Designing a minibinder against an OsmC family peroxiredoxin

The target is an OsmC family peroxiredoxin from Chloroflexota.

Target sequence: MSERVVVYQDKSFRTSFRAADPNEEDNSIIETVMHLHNLTPYGMLLASLGACTAIVVNTYARNHGIPLRGISVDSAYERVFADDCEDCDIENNYEEVIREKVEFEGDLDESQLKRLHKVVKACSVRRLLENGIRVISD

Starting binder: GLEEFAELSKEKLRELIKIIDESEDDDFNEDEDERIRALAPYPIGMSLAAMIYGDEFADLLAQ

Folding the sequences together gives this model.
């Protein structure tokens, strides 16, 4: 099962959110999110990641005169089973990943695209997720 | 309020852009990564503001 959220932001920071229905197997059909409570908990995580990425990229582009018109961040939460367990009788071995596809709209040259792809990596939420946070109970 | 949060958000975005501009590699070193992660509460808050306040928040960021 996967959850998917698409965040789009134009150069004026106007942001839209679209999400797949978590009860449908086909996540290629996405609908506008009208209210925060229409997102699942993983959907809220993906929306936060996408909006973080979009805001950072837009801000960078404005500060550096890069003619970005918009950015689309398409993220899906997936469970991926490890391919290195051929003789494993247990099917519970998996990785949790977020698959992200970023598209830039604008009349951008190769140097500008390379710079923006580096900026995508600077999303604080992205770096936090990649580092991990332990929750310790007393 | 929202206006005060937008001003704080822009301040934190400037801090982040400075880290990006100072970085010389294709990715961020350990010190840069730690500094970026320390800013995470602000993009989280900005994401919520974008969902709840829509264009009102967008317009404040664009000022």
């Amino acid at each position: 099962m996967s959850e998917r959220v698409v965040v789009y932001q134009d150069k004026s920071f106007r942001t839209s959110f679209r999400a797949a229905d978590p009860n449908e197997e086909d996540n290629s059909i996405i609908e506008t999110v009208m209210h925060l409570h229409n997102l699942t908990p993983y959907g809220m995580l993906l929306a936060s990641l996408g909006a973080c990425t979009a805001i950072v990229v837009n801000t960078y582009a404005r500060n550096h005169g890069i003619p970005l018109r918009g950015i689309s961040v398409d993220s899906a939460y997936e469970r991926v089973f490890a391919d290195d367990c051929e003789d494993c009788d247990i099917e519970n071995n998996y990785e949790e990943v977020i698959r992200e596809k970023v598209e830039f709209e604008g009349d951008l040259d190769e140097s500008q695209l390379k710079r923006l792809h580096k900026v995508v990596k600077a999303c604080s939420v992205r770096r936090l997720l990649e580092n991990g946070i332990r929750v310790i109970s007393d | 309020g929202l206006e005060e949060f937008a001003e704080l958000s822009k301040e934190k975005l400037r801090e982040l852009i400075k880290i990006i501009d100072e970085s010389e590699d294709d990715d961020f070193n350990e010190d840069e990564d730690e500094r970026i992660r320390a800013l995470a509460p602000y993009p989280i808050g900005m994401s919520l503001a974008a969902m709840i306040y829509g264009d009102e928040f967008a317009d404040l960021l664009a000022q």

All structures and binding outcomes here are computed predictions, not measurements.

1. The binder is modified through F28W, and its predicted affinity falls. In the binder's loop, Phe28 rests against target Lys118, Lys121, Ala122 and Arg127. Tryptophan loses Lys118, while neighbouring binder residues give up a hydrogen bond to Lys121 and a salt bridge to Arg127. The larger ring probably unsettles the loop, and Phe28 stays.

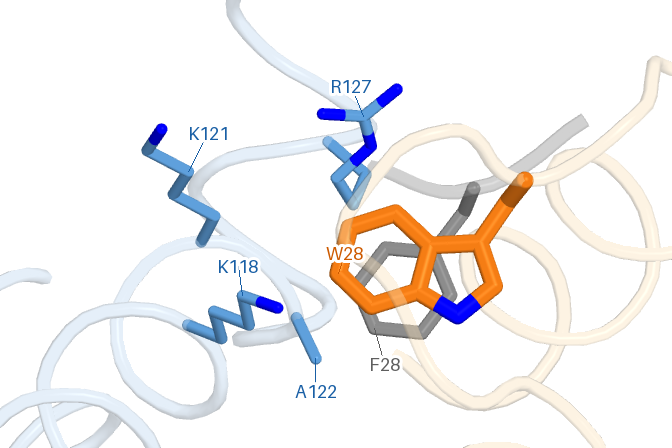
F28W, with the old side chain gray, the new one orange, and target Lys118, Lys121, Ala122 and Arg127 blue. Only one of the repeated predictions is pictured each time, with dashes for its possible hydrogen bonds; only those that persist from model to model count as bonds in the text.

2. As a result of L48E, much predicted affinity is lost. Binder Leu48 only grazes target Leu36, and glutamate finds no lasting partner. The whole binder shifts, suggesting that a charge at this hydrophobic position disturbs how helix 2 sits.

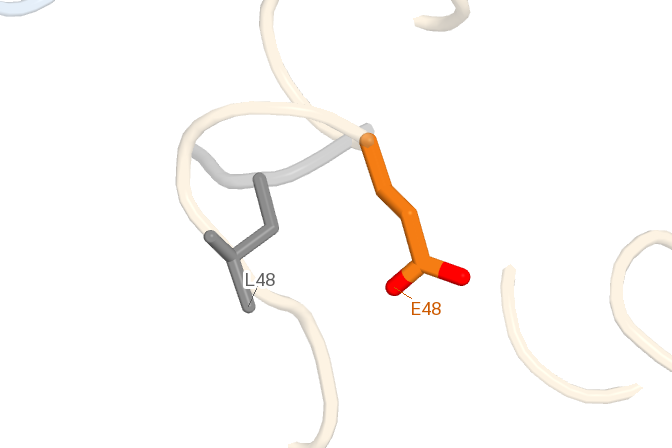
L48E, with the old binder laid onto the new pose.

3. Computed for A62E: essentially unaltered binding. Binder Ala62 hydrogen-bonds through its backbone to target Arg62. Glutamate instead forms a salt bridge with that arginine and a hydrogen bond to target Ser12, perhaps only repaying the cost of shedding water. The change is not kept.

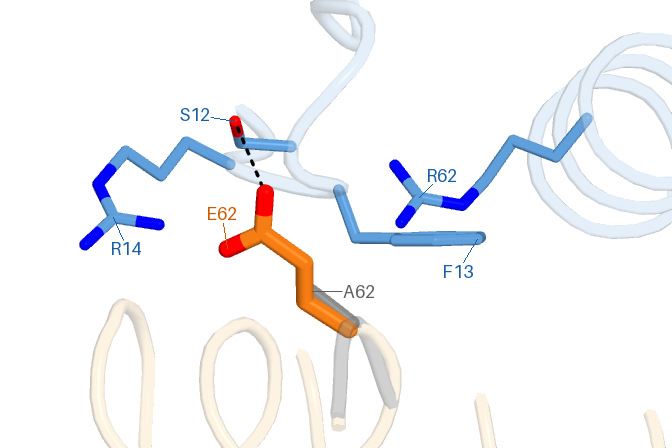
A62E beside target Ser12, Phe13, Arg14 and Arg62.

4. With L16N and A50I, affinity is estimated to be higher than that of the running best. Binder position 16 trades packing against target Val56 for a hydrogen bond to the backbone of target Ala122. Binder Ala50 hardly reaches target Thr15 and Phe17, whereas isoleucine packs against both and Ile55, apparently filling a largely hydrophobic gap. Either change could be responsible, and both carry forward.

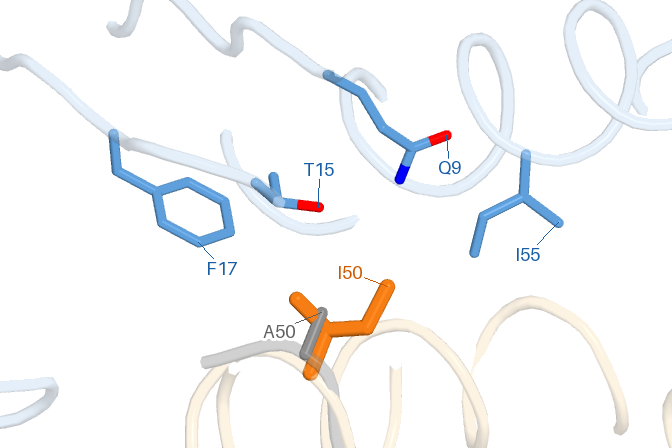
A50I among target Gln9, Thr15, Phe17 and Ile55.

5. F28M is a probable impairment to modelled binding. Methionine merely brushes target Ala122 and Arg127, where the ring was well seated, and the binder's loop loses polar links to target Lys118 and Arg127. A flexible hydrophobic chain seems a poor substitute for phenylalanine's flat shape.

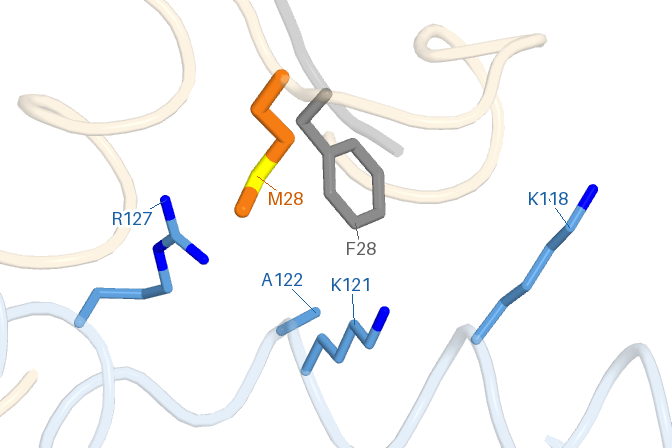
F28M near target Lys118, Lys121, Ala122 and Arg127.

6. The binder is altered through I17N, and its predicted affinity holds steady. Asparagine keeps isoleucine's contact with target Tyr60 but drops Thr59. Binder Asp21 gains a hydrogen bond to that tyrosine, which may compensate. Ile17 stays.

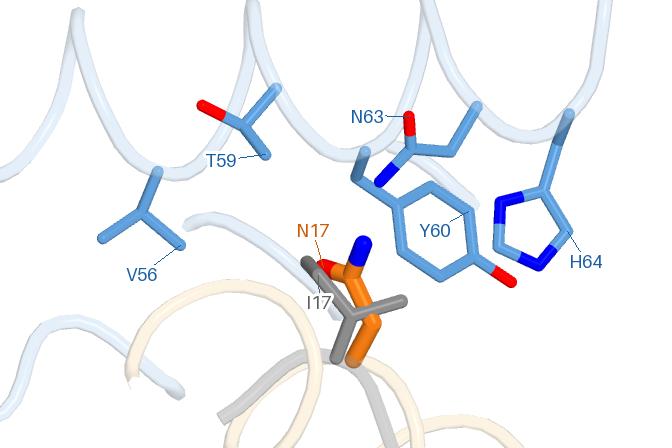
I17N beside target Thr59, Tyr60, Asn63 and His64.

7. As a result of A58L, predicted affinity is lost. Alanine and leucine both lie against target Phe13 and Arg14 from the binder's helix 3, so the contacts do not explain the drop.

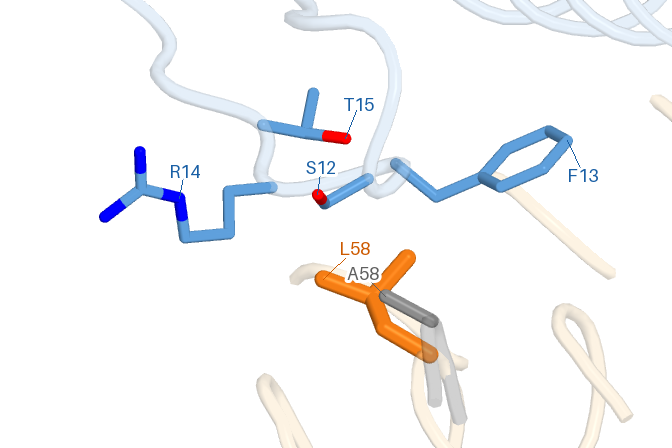
A58L beside target Ser12, Phe13, Arg14 and Thr15.

8. Computed for A58W: about the same binding. Tryptophan keeps alanine's contacts and adds target Thr15, but binder Asp55 and Asp59 lose their salt bridges to target Arg14. Added packing plausibly offsets lost charge pairing, and Ala58 stays.

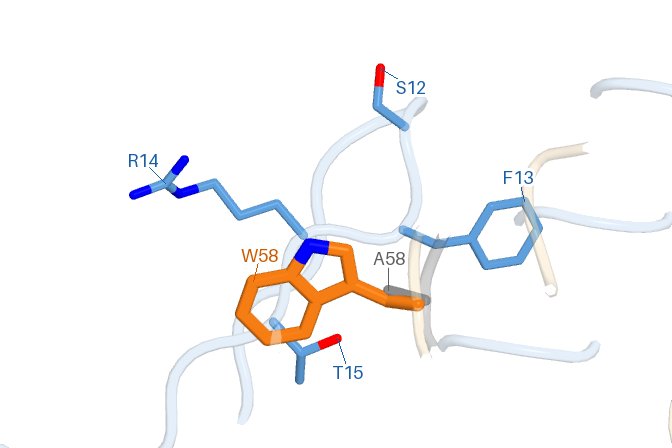
A58W beside target Ser12, Phe13, Arg14 and Thr15.

9. The L39M variant's affinity is estimated to be close to that of the running best. Both side chains only skim target Ser124 from helix 2, so the interface has little to gain or lose. Leucine remains.

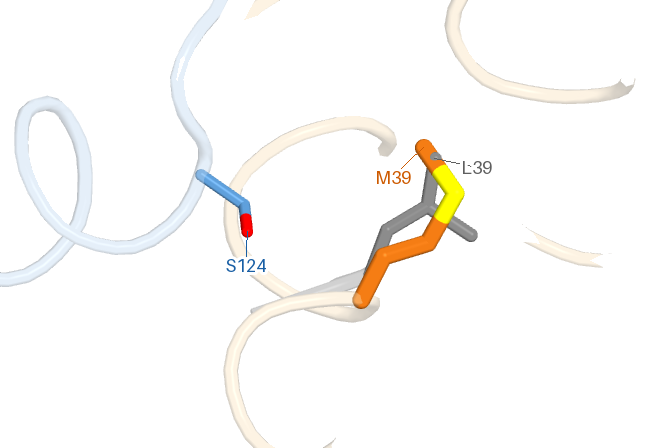
L39M near target Ser124.

10. D25G is a probable improvement in modelled binding, and it carries forward. This binder loop position hydrogen-bonds to target Lys118 through its backbone, which glycine preserves. No contact is gained, and binder Ser23 and Phe28 each give up an interaction, so the benefit may come from glycine allowing a less strained turn.

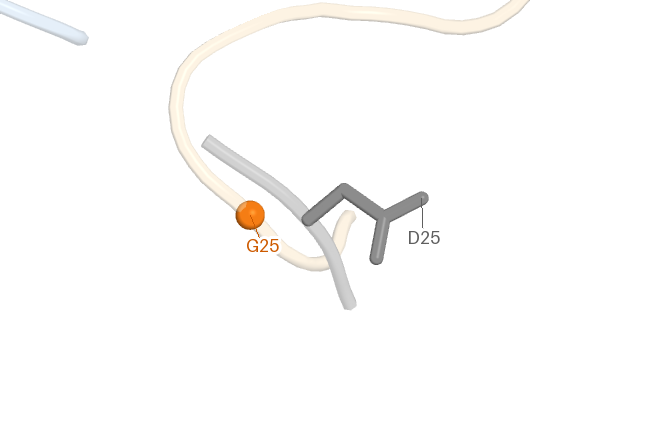
D25G, with no target residue close enough to be drawn.

11. Modified through D26E, the binder holds steady in predicted affinity. The backbone bond to target Lys121 persists, and the longer side chain reaches target Lys114 for a salt bridge. Such pairs often add little when exposed to water, and the change is not kept.

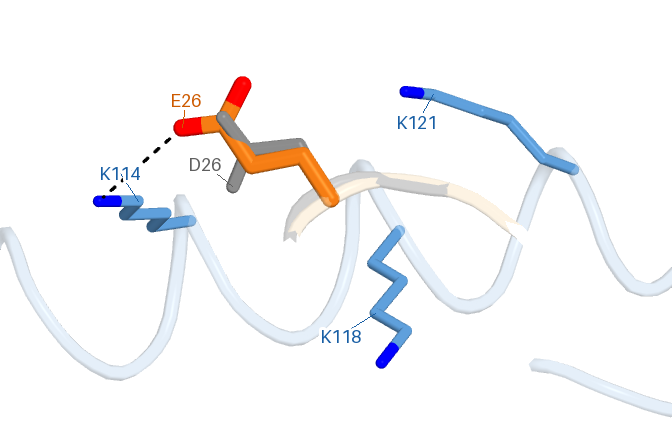
D26E with target Lys114, Lys118 and Lys121.

12. As a result of N16L and G25D, predicted affinity is lost. Binder Leu16 regains target Val56 but forfeits the bond to Ala122, while binder Asp25 keeps the backbone link to target Lys118. Undoing the helpful glycine could explain the loss by itself, so the value of binder Asn16 remains unsettled.

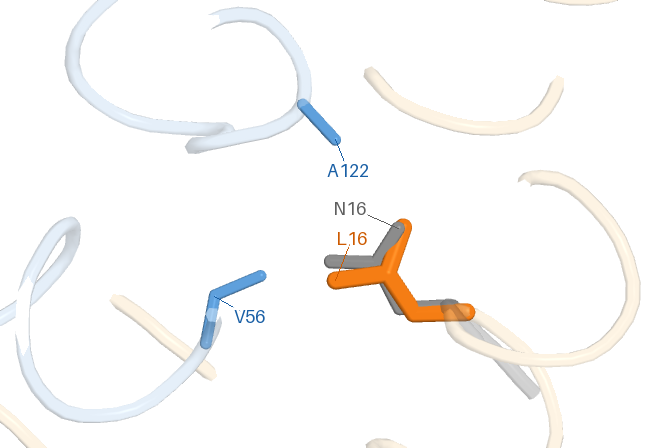
N16L with target Val56 and Ala122.

13. Computed for R37W with A58V: much weaker binding. Binder Arg37 lies along target Arg127, Leu128 and Asn131, and tryptophan loses the last of these. Binder Val58 keeps alanine's partners, but so did the unfavourable leucine, so either change could be at fault.

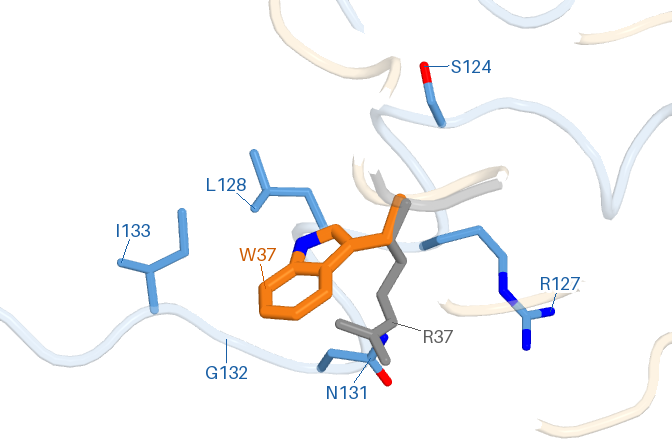
R37W near target Ser124, Arg127, Leu128 and Asn131.

14. The L13W variant's affinity is estimated to be far lower than that of the running best. From helix 1, leucine meets target Ile55 and Thr59, and tryptophan adds Cys52 and Val56. Touching more residues need not mean fitting better: the bulky ring may crowd this target helix.

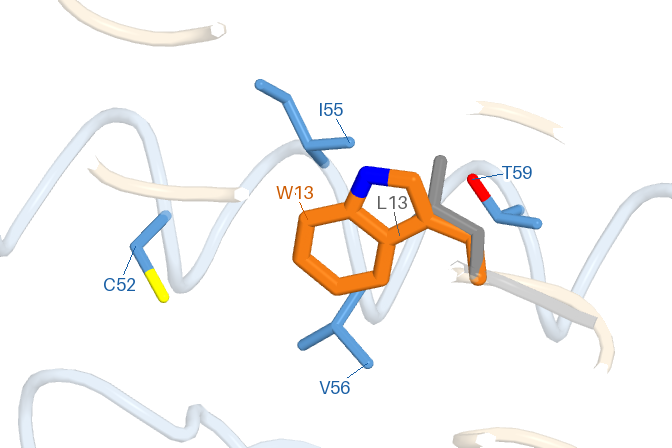
L13W against target Cys52, Ile55, Val56 and Thr59.

15. F28N with I50A is a probable large impairment to modelled binding. Binder Asn28 makes no lasting contact, and its loop loses hydrogen bonds to target Lys118 and Lys121. Binder Ala50 gives up close packing with target Thr15, Phe17 and Ile55. Both hydrophobic patches suffer together, so their shares cannot be separated.

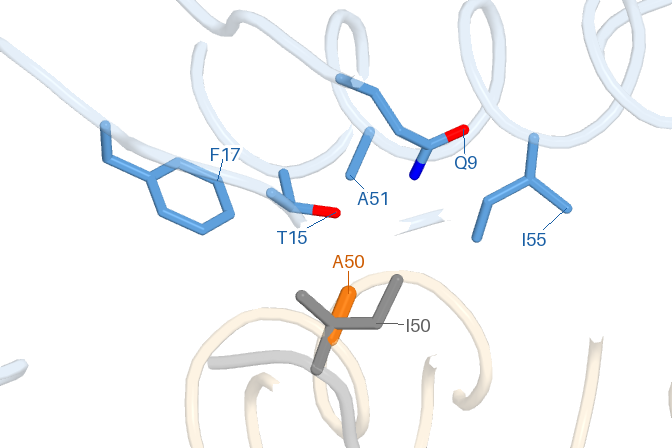
I50A among target Thr15, Phe17, Ala51 and Ile55.

16. The binder is changed through I52L, and its predicted affinity stays level. Leucine settles against target Leu36, which isoleucine only grazes, but this extra contact from helix 2 seems to matter little. Ile52 stays.

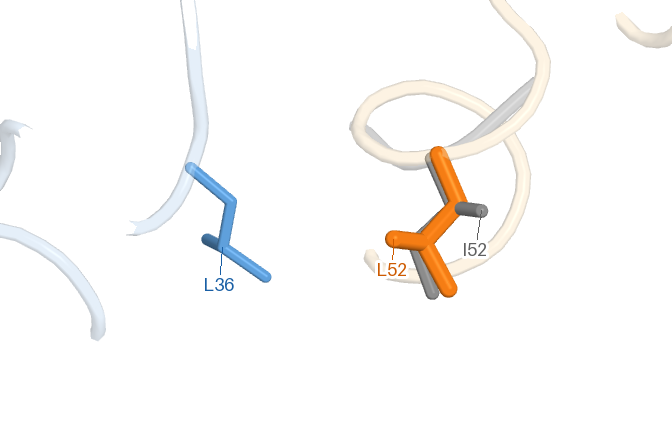
I52L beside target Leu36.

17. As a result of P43H, predicted affinity is gained. Histidine retains proline's contact with target Cys52 and adds packing and a hydrogen bond to target Ser124, which also bonds to the backbone of binder Ala40. Satisfying this serine probably helps, as may removing a proline from helix 2. The change carries forward.

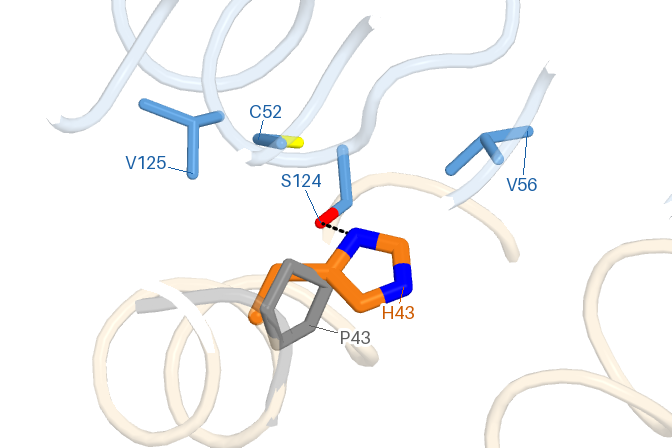
P43H with target Cys52, Val56, Ser124 and Val125.

18. Computed for R37I with L61F: weaker binding. Binder Ile37 keeps arginine's packing partners, and binder Phe61 adds target Ile55 to leucine's contact with Phe13, while binder Ala62 loses target Ser12. The lost charge or the added bulk might be responsible, but the contacts do not say which.

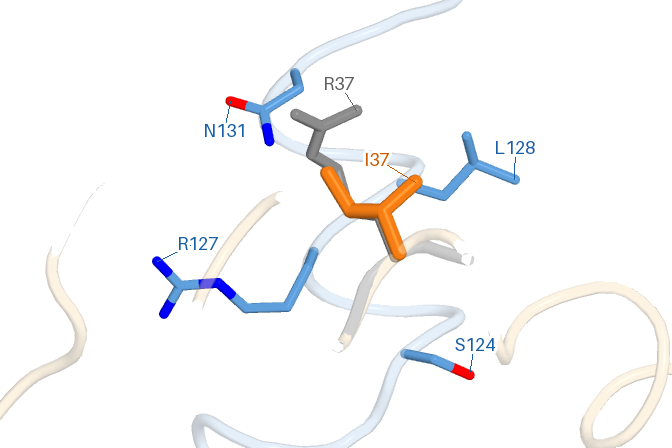
R37I near target Ser124, Arg127, Leu128 and Asn131.

19. With I36W and I50Q, affinity is estimated to be far lower than that of the running best. Binder Trp36 gains a backbone bond to target Ser124 but loses isoleucine's packing there and at Arg127, and binder Asn16 and Arg37 lose contacts too. Binder Gln50 exchanges hydrophobic packing for hydrogen bonds to target Gln9 and Thr15. Crowding and misplaced polarity may both contribute.

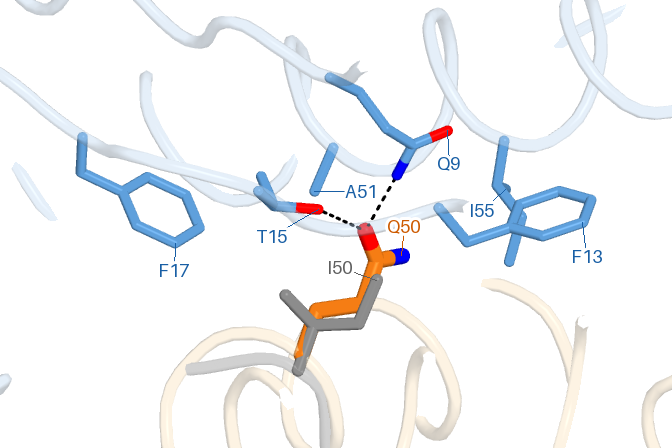
I50Q among target Gln9, Thr15, Phe17 and Ile55.

The best design overall comes from trial 17. It combines L16N, D25G, P43H and A50I, and is predicted to bind far better than the start, with a confidently modelled interface.

Final binder: GLEEFAELSKEKLRENIKIIDESEGDDFNEDEDERIRALAPYHIGMSLAIMIYGDEFADLLAQ

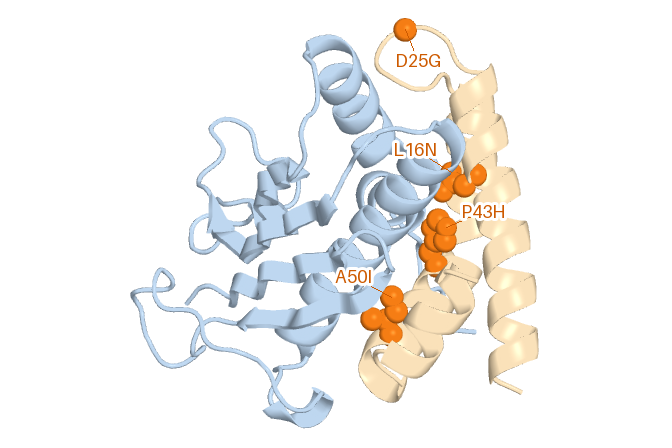
The final complex, with the target pale blue, the binder pale orange and side chains that differ from the start as orange spheres.

The predictions favor well-fitted hydrophobic side chains supported by hydrogen bonds. On the binder, that means Leu13 against target Ile55, Phe28 against the target stretch from Lys118 to Arg127, and probably Ile36 by target Ala122 and Ile50 by target Phe17, though those isoleucines are tested only in paired changes. They also favor glycine at binder loop position 25 and a histidine at 43 that can hydrogen-bond to target Ser124. Binder Asn16 and Arg37 are reasonable to keep, though neither is tested alone, as are Ala58 and the acidic Asp55 and Asp59 around target Arg14.

The models argue against tryptophan at binder positions 13 and 28, methionine at 28, glutamate at 48 and leucine at 58. Extra salt bridges from binder positions 26 and 62 bring no clear predicted gain, so a new contact is not reason enough to keep a change.